# Side-chain preferences of a minibinder against HipA N-terminal subdomain 1

A methionine in a loop marks the site studied here on the bacterial HipA N-terminal subdomain 1 domain-containing protein. The starting design, an 86-residue helical minibinder, surrounds it with aromatic and polar side chains. Everything said here about structures and binding comes from computational prediction, not measurement.

Target: MPHKLKVWLFNEPVGTLGLVNGRLSFEYAQEWLQNPQAMAISCALPLQAATFDDHLSRPFFAGLLPEGKMRQLIAQQLHVSGQNDFALLDHLGGECAGAISLLEQGQQHSVLGQTMGHPV

Starting binder: MSKEEKLREIAQLVLKLAHMFSGAISRLLKNFYEMLENDKMVEQFISFMSRNPEKFREFLKERTDDPKEIDEIFDELEKLLKELQN

Predicted starting complex, target first:
Amino acid sequence: MPHKLKVWLFNEPVGTLGLVNGRLSFEYAQEWLQNPQAMAISCALPLQAATFDDHLSRPFFAGLLPEGKMRQLIAQQLHVSGQNDFALLDHLGGECAGAISLLEQGQQHSVLGQTMGHPV
Amino acid sequence: MSKEEKLREIAQLVLKLAHMFSGAISRLLKNFYEMLENDKMVEQFISFMSRNPEKFREFLKERTDDPKEIDEIFDELEKLLKELQN
């Protein structure tokens, strides 16, 4: 089970999301911090070298996940807790791709979004 | 248009994009909208987008059924971004 996921913004590697003792941590890549054109991925995660603990990291990354009943159905299909954000992010991203790649399976041009949602 | 008015228009264009998508793409675009409303973050967003609007445009065009609408929004967005640099 991976303990780290690469985070990408528009196909640029911006940092690493890790899992330590059940808690999320986020760190910007040094190369991103040295990039004068870099931007923060969230107002809550300003550009800095220090890691962000679970309280700072989780709101942004958990916000990328499906909500409510859909989250629970997906977690059930994956045989993980619906509260295991890291496992859900890992599976939905497929690879250690960035936040945008986590969205790729949910490319939202679907005309069937009116049904019960996606198969679980 | 004043700088404040241009920033407000840019924010509205980003929000319009967010409503064209669902799921995590929509949530990410709403995050960008929030950055445009944050005095500490707005210049980072403007600087990043002014340099690389084509990557953002192409990313969204590949993920929508209406790439022409994306182009129209980005044409206006890039116009406003260029005007902020003057």

That methionine is target M39. Binder helices 2 and 3 meet its loop, helix 2 also reaches target F60, G63 and L64, and helix 4 lies against target F10. Mutations are always in the binder, and each variant is built on and compared with the incumbent, the best design so far.

## 1. N38->V and K55->L

Binder N38 rests on target C43, while binder K55 forms a salt bridge with target E12. Replacing both is expected to reduce affinity sharply. No reliable complex emerges. Leucine cannot pair with a carboxylate, which may contribute, but the two effects cannot be separated.

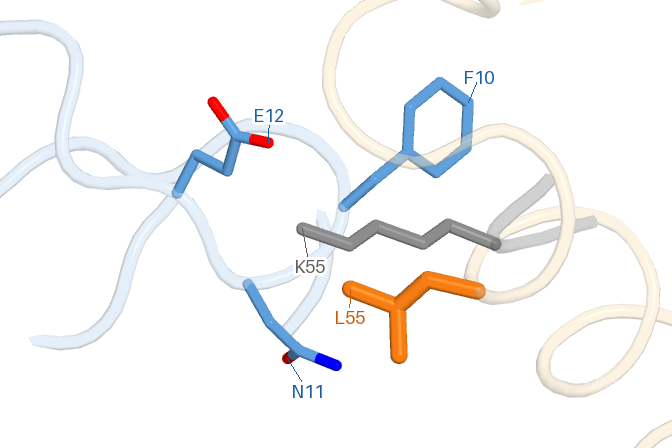
K55->L overlaid on the incumbent's pose near target F10, N11 and E12, with the old side chain gray, the new one orange and target residues blue. In every panel, a dashed line is a polar contact in that particular model; some don't hold up in repeat predictions, and the text doesn't count them.

## 2. Q44->Y, S47->M and R63->N

Binder Q44 lies against target M39 and L47 and hydrogen-bonds to the A40 backbone. Binder S47 grazes target P36 and Q37, and binder R63 has no stable partner. The combination is expected to hurt badly, and its placement is uncertain. A bulky tyrosine probably cannot reproduce glutamine's backbone bond.

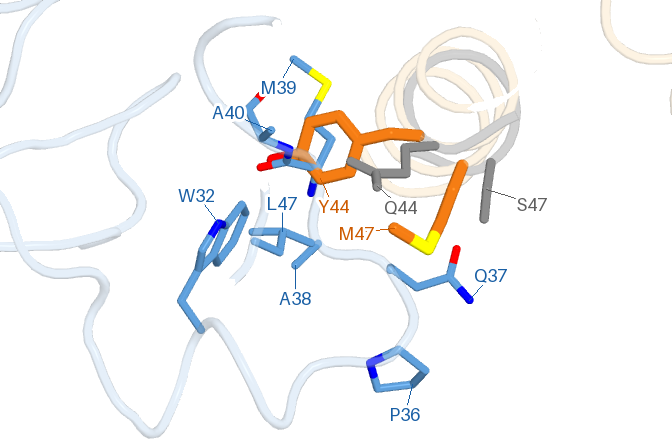
Q44->Y and S47->M overlaid on the incumbent's pose near target P36, Q37, M39, A40 and L47.

## 3. F48->Q and R51->H

Binder F48 nestles among target L9, F10, W32 and M39, and binder R51 leans on target Q37. This variant is expected to lose much of its affinity. With no dependable pose to inspect, one plausible explanation is that a polar amide fills the hydrophobic pocket poorly.

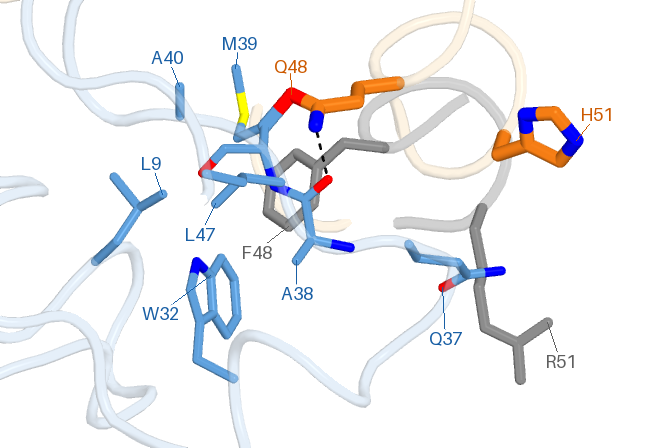
F48->Q and R51->H with target L9, W32, Q37 and M39.

## 4. M41->Q and S47->D

Binder M41 covers target C43 and P46, whereas binder S47 only brushes target P36 and Q37. Together the mutations are expected to hurt greatly. The binding mode becomes unresolved, perhaps because a nonpolar contact turns polar, perhaps because of the added charge.

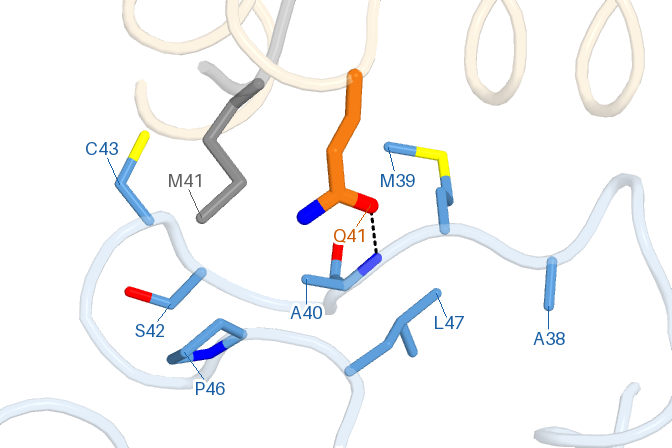
M41->Q with target S42, C43, P46 and L47.

## 5. L28->H, F45->W and F48->Y

Binder L28 touches target F60 and I100, binder F45 touches target M39, and binder F48 occupies the pocket of target L9, F10, W32 and M39. Affinity is expected to stay about the same, so the incumbent stands.

Binder H28 meets target A99 and I100, and binder W45 keeps the M39 contact. Binder Y48 loses target F10 but stays in the pocket and hydrogen-bonds to target E12. Retaining aromatic rings may be what makes this set tolerable.

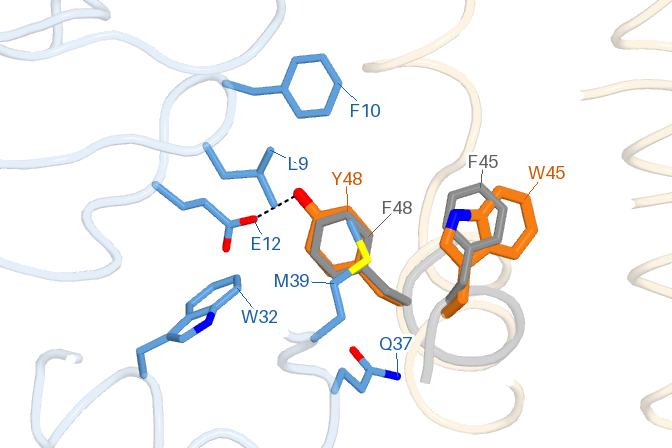
F48->Y and F45->W with target L9, F10, E12, W32 and M39.

## 6. F21->H, F48->M and D65->H

Binder loop residues F21 and D65 make no lasting target contact, while binder F48 fills the pocket beside target M39. A steep fall in affinity is expected. No convincing pose forms. Alongside variants 3 and 5, this suggests that the pocket needs a ring and not just hydrophobicity, although the loop mutations could also disturb the fold.

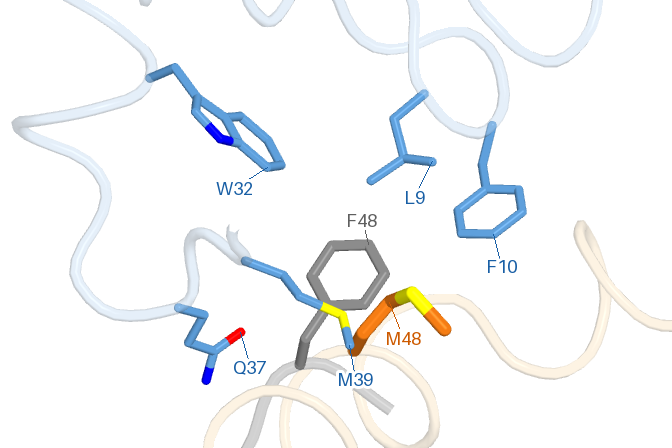
F48->M with target L9, F10, W32 and M39.

## 7. I25->T and R27->F

Binder I25 has no consistent partner. Binder R27 lies on target G63 and hydrogen-bonds to the backbone of G63 and L65. The pair is expected to enhance affinity greatly, and both mutations enter the incumbent.

Binder F27 spreads over target F60, G63 and L64, while binder T25 just reaches target A97. Binder L28 and M41 gain contact with target A97 and A40 respectively, and binder F59 leaves target F10. Glycine leaves room for a flat ring, and burying this nonpolar patch plausibly outweighs the lost hydrogen bonds, though F27 is not tested alone.

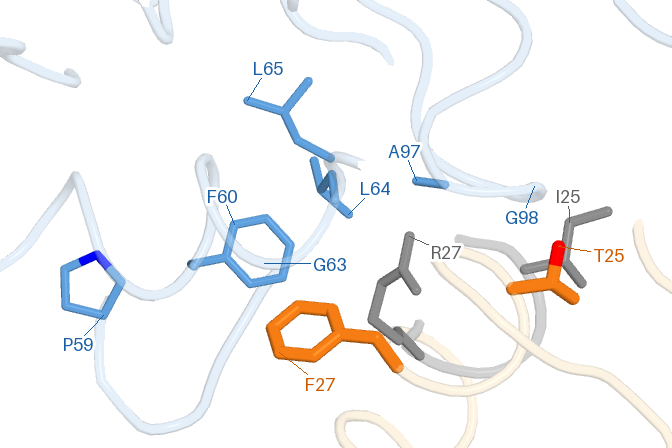
R27->F and I25->T with target F60, G63, L64, L65 and A97.

## 8. N31->T and M35->L

In the new incumbent, binder N31 hydrogen-bonds to target S42 and the I41 backbone and touches S42 and F60. Binder M35 contacts target M39, A40 and C43. Changing both is expected to hurt severely. The model finds no trustworthy arrangement, possibly because threonine is too short to make asparagine's bonds.

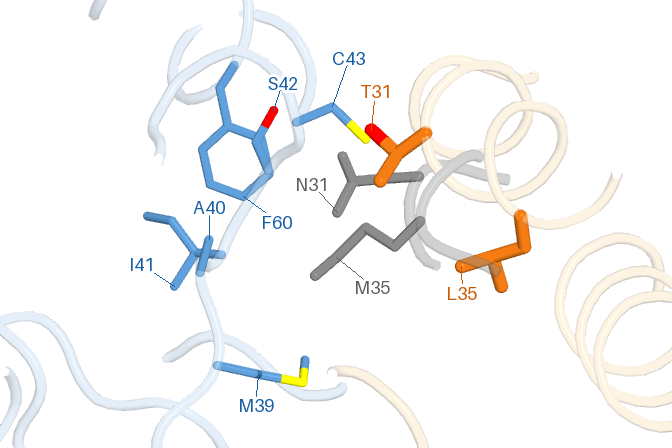
N31->T and M35->L overlaid on the incumbent's pose near target A40, I41, S42, C43 and F60.

## 9. M35->L and V42->A

Binder M35 sits on target M39, A40 and C43, and binder V42 makes no steady contact. This pairing is expected to help, and both mutations are carried forward.

Binder L35 lies on target A40, S42 and C43, while binder A42 stays off the interface. Binder N31 loses its bond to target I41 and its packing on S42, and binder N38 leaves target C43, so the contacts do not readily explain the gain. Leucine's fit or alanine's helix preference may contribute. Suspicion in variant 8 now falls on N31->T.

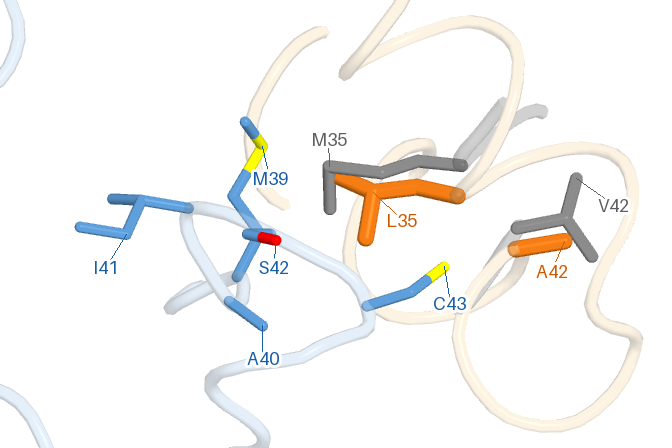
M35->L and V42->A with target M39, A40, S42 and C43.

## 10. E9->R and R51->K

Binder E9 has no regular target contact. Binder R51 now forms a salt bridge with target E12 and both touches and hydrogen-bonds to Q37. Little change in affinity is expected, and neither mutation is kept.

Binder R9 remains unengaged. Binder K51 keeps the salt bridge and the packing but not the hydrogen bond, while small contacts appear elsewhere. A long cationic side chain seems sufficient here.

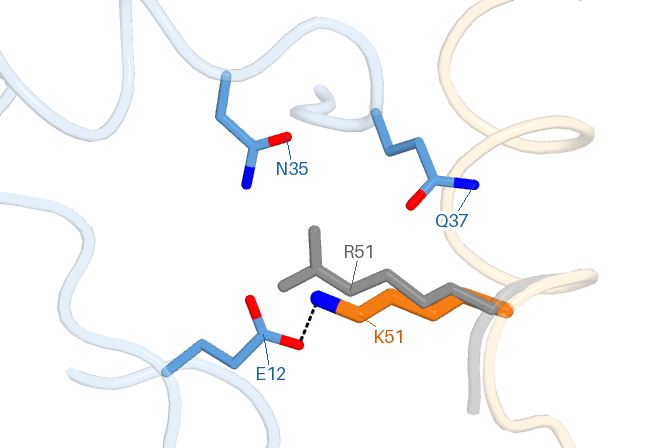
R51->K with target E12, N35 and Q37.

## 11. N31->T and F59->M

Binder N31 bonds to target S42 and touches F60, and binder F59 rests on target A97 and G98. The variant is expected to reduce affinity drastically. It cannot be placed with confidence. Sharing N31->T with variant 8 points toward that mutation, without yet clearing F59->M.

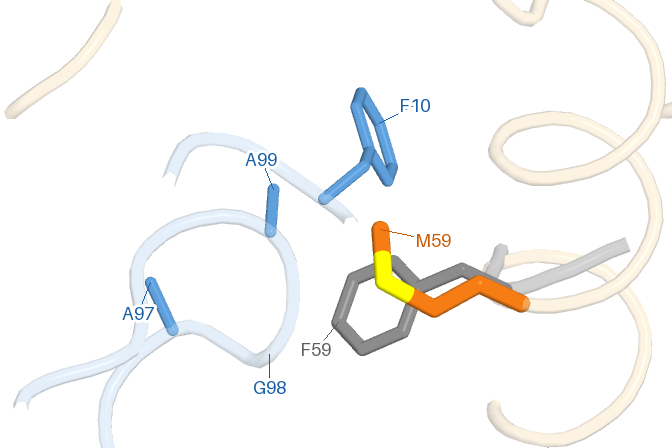
F59->M overlaid on the incumbent's pose near target F10, A97, G98 and A99.

## 12. I46->V and S47->N

Binder I46 lacks a stable partner, and binder S47 skims target P36 and Q37. These mutations are expected neither to help nor to hurt appreciably, and the incumbent remains. Binder V46 stays clear of the target and binder N47 only grazes target Q37, consistent with modest changes at peripheral positions.

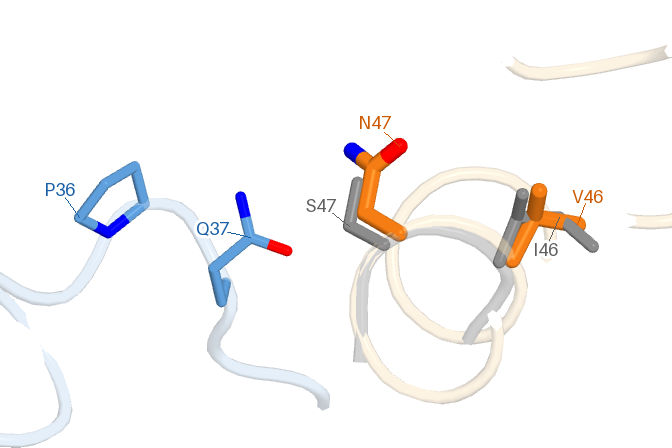
S47->N and I46->V with target P36 and Q37.

## 13. L28->F, R51->W and R63->K

Binder L28 contacts target F60, A97, A99 and I100. Binder R51 engages target E12 and Q37, and binder R63 brushes target G98. The set is expected to reduce affinity.

Binder F28 reaches target L9 and keeps A99 and I100, but leaves F60 and A97. Binder W51 touches target E12 and Q37 without the salt bridge or hydrogen bond, and binder K63 remains marginal. Binder L35 also loses target A40. The lost charge pair or the larger ring at 28 may outweigh polar contacts gained by binder N31 and S47.

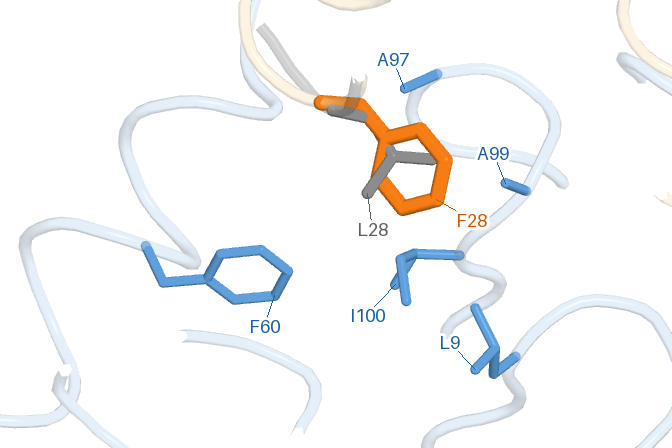
L28->F with target L9, F60, A97, A99 and I100.

## 14. F32->W, S47->N and F59->M

Binder F32 touches target M39, binder S47 skims target P36 and Q37, and binder F59 lies on target A97 and G98. Together these mutations are expected to enhance affinity, and all join the incumbent.

Binder W32 spans target F10, M39 and A99, binder M59 meets target F10, G98 and A99, and binder N47 stays peripheral. Binder M49 gains target F10 as binder F56 withdraws, and binder N31 regains its bond to target I41. The broad indole and flexible methionine probably fill the space around target F10 better, though their shares are unknown.

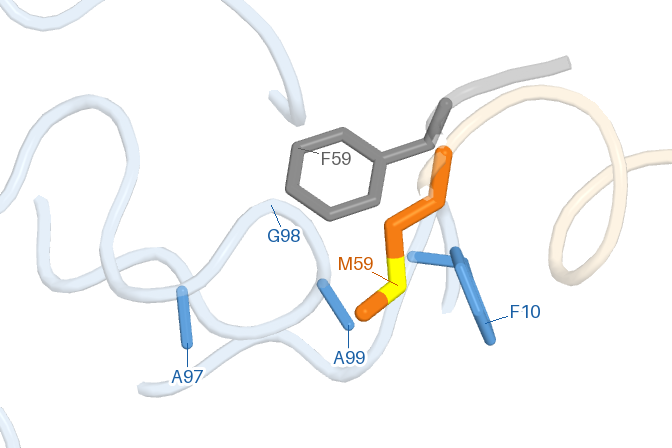
F59->M with target F10, A97, G98 and A99.

## 15. N31->T and I46->V

Binder N31 hydrogen-bonds to target I41 and S42 and packs against S42 and F60, while binder I46 has no steady contact. The pair is expected to hurt substantially.

Binder T31 retains only target F60, and binder V46 stays unengaged. Binder M49 loses target F10 as binder F56 returns to it, and a salt bridge between binder R63 and target E95 disappears. Every mutation paired with N31->T is tolerated in another variant, so the missing asparagine hydrogen bonds are the likeliest cause.

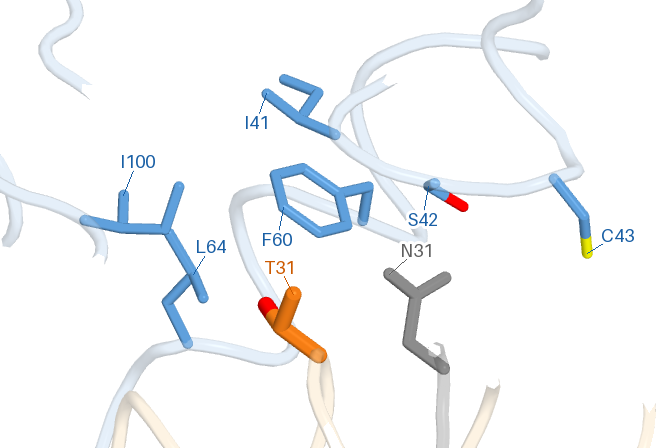
N31->T with target I41, S42, C43 and F60.

## 16. F27->G, Q44->A and F56->Y

Binder F27 covers target F60, G63 and L64. Binder Q44 contacts target M39 and L47 and bonds to the A40 backbone, while binder F56 hardly reaches target F10. A large reduction in affinity is expected. No credible pose remains. Glycine removes the ring and can weaken a helix, and alanine removes the bonding amide, so either could be responsible.

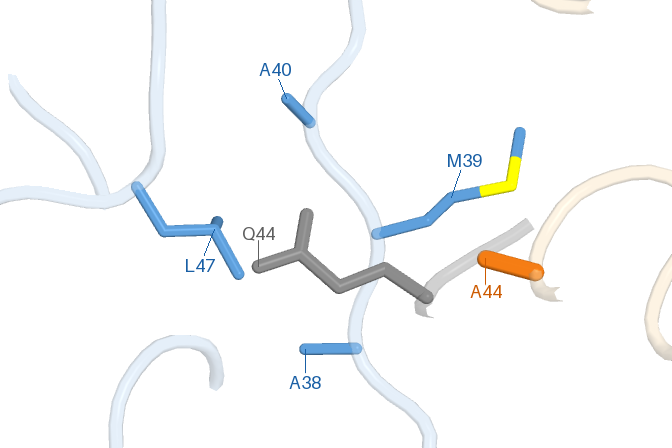
Q44->A with target A38, M39, A40 and L47.

## What the target favors

The best design is variant 14, which carries I25->T, R27->F, F32->W, M35->L, V42->A, S47->N and F59->M. Its interface is confidently modelled, and it is expected to bind far better than the starting design.

Final binder: MSKEEKLREIAQLVLKLAHMFSGATSFLLKNWYELLENDKMAEQFINFMSRNPEKFREMLKERTDDPKEIDEIFDELEKLLKELQN

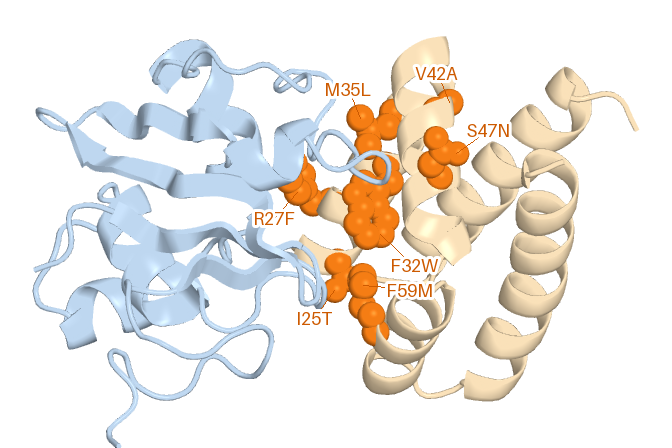
The final complex, with the target pale blue, the binder pale orange and side chains that differ from the start as orange spheres.

The predictions favor aromatic side chains at three binder positions: phenylalanine at 27 over target F60, G63 and L64; tryptophan at 32 between target F10, M39 and A99; and phenylalanine, or possibly tyrosine, at 48 against target L9, W32 and M39. Around them, the favored design places leucine at 28 on target F60 and I100, leucine at 35 and methionine at 41 on target C43, an aromatic at 45 on target M39, and methionine at 59 beside target F10.

The target's M39 loop also appears to need polar partners. The best supported is binder N31, bonding to target I41 and S42, followed by binder Q44, bonding to the target A40 backbone. Arginine or lysine suits binder position 51, near target E12 and Q37.

The predictions argue most firmly against threonine at binder position 31. They also disfavor replacing Q44, removing the rings at 27 or 48, making 41 polar, and giving up the charge at 51 or 55, although each of these was tested only alongside other mutations.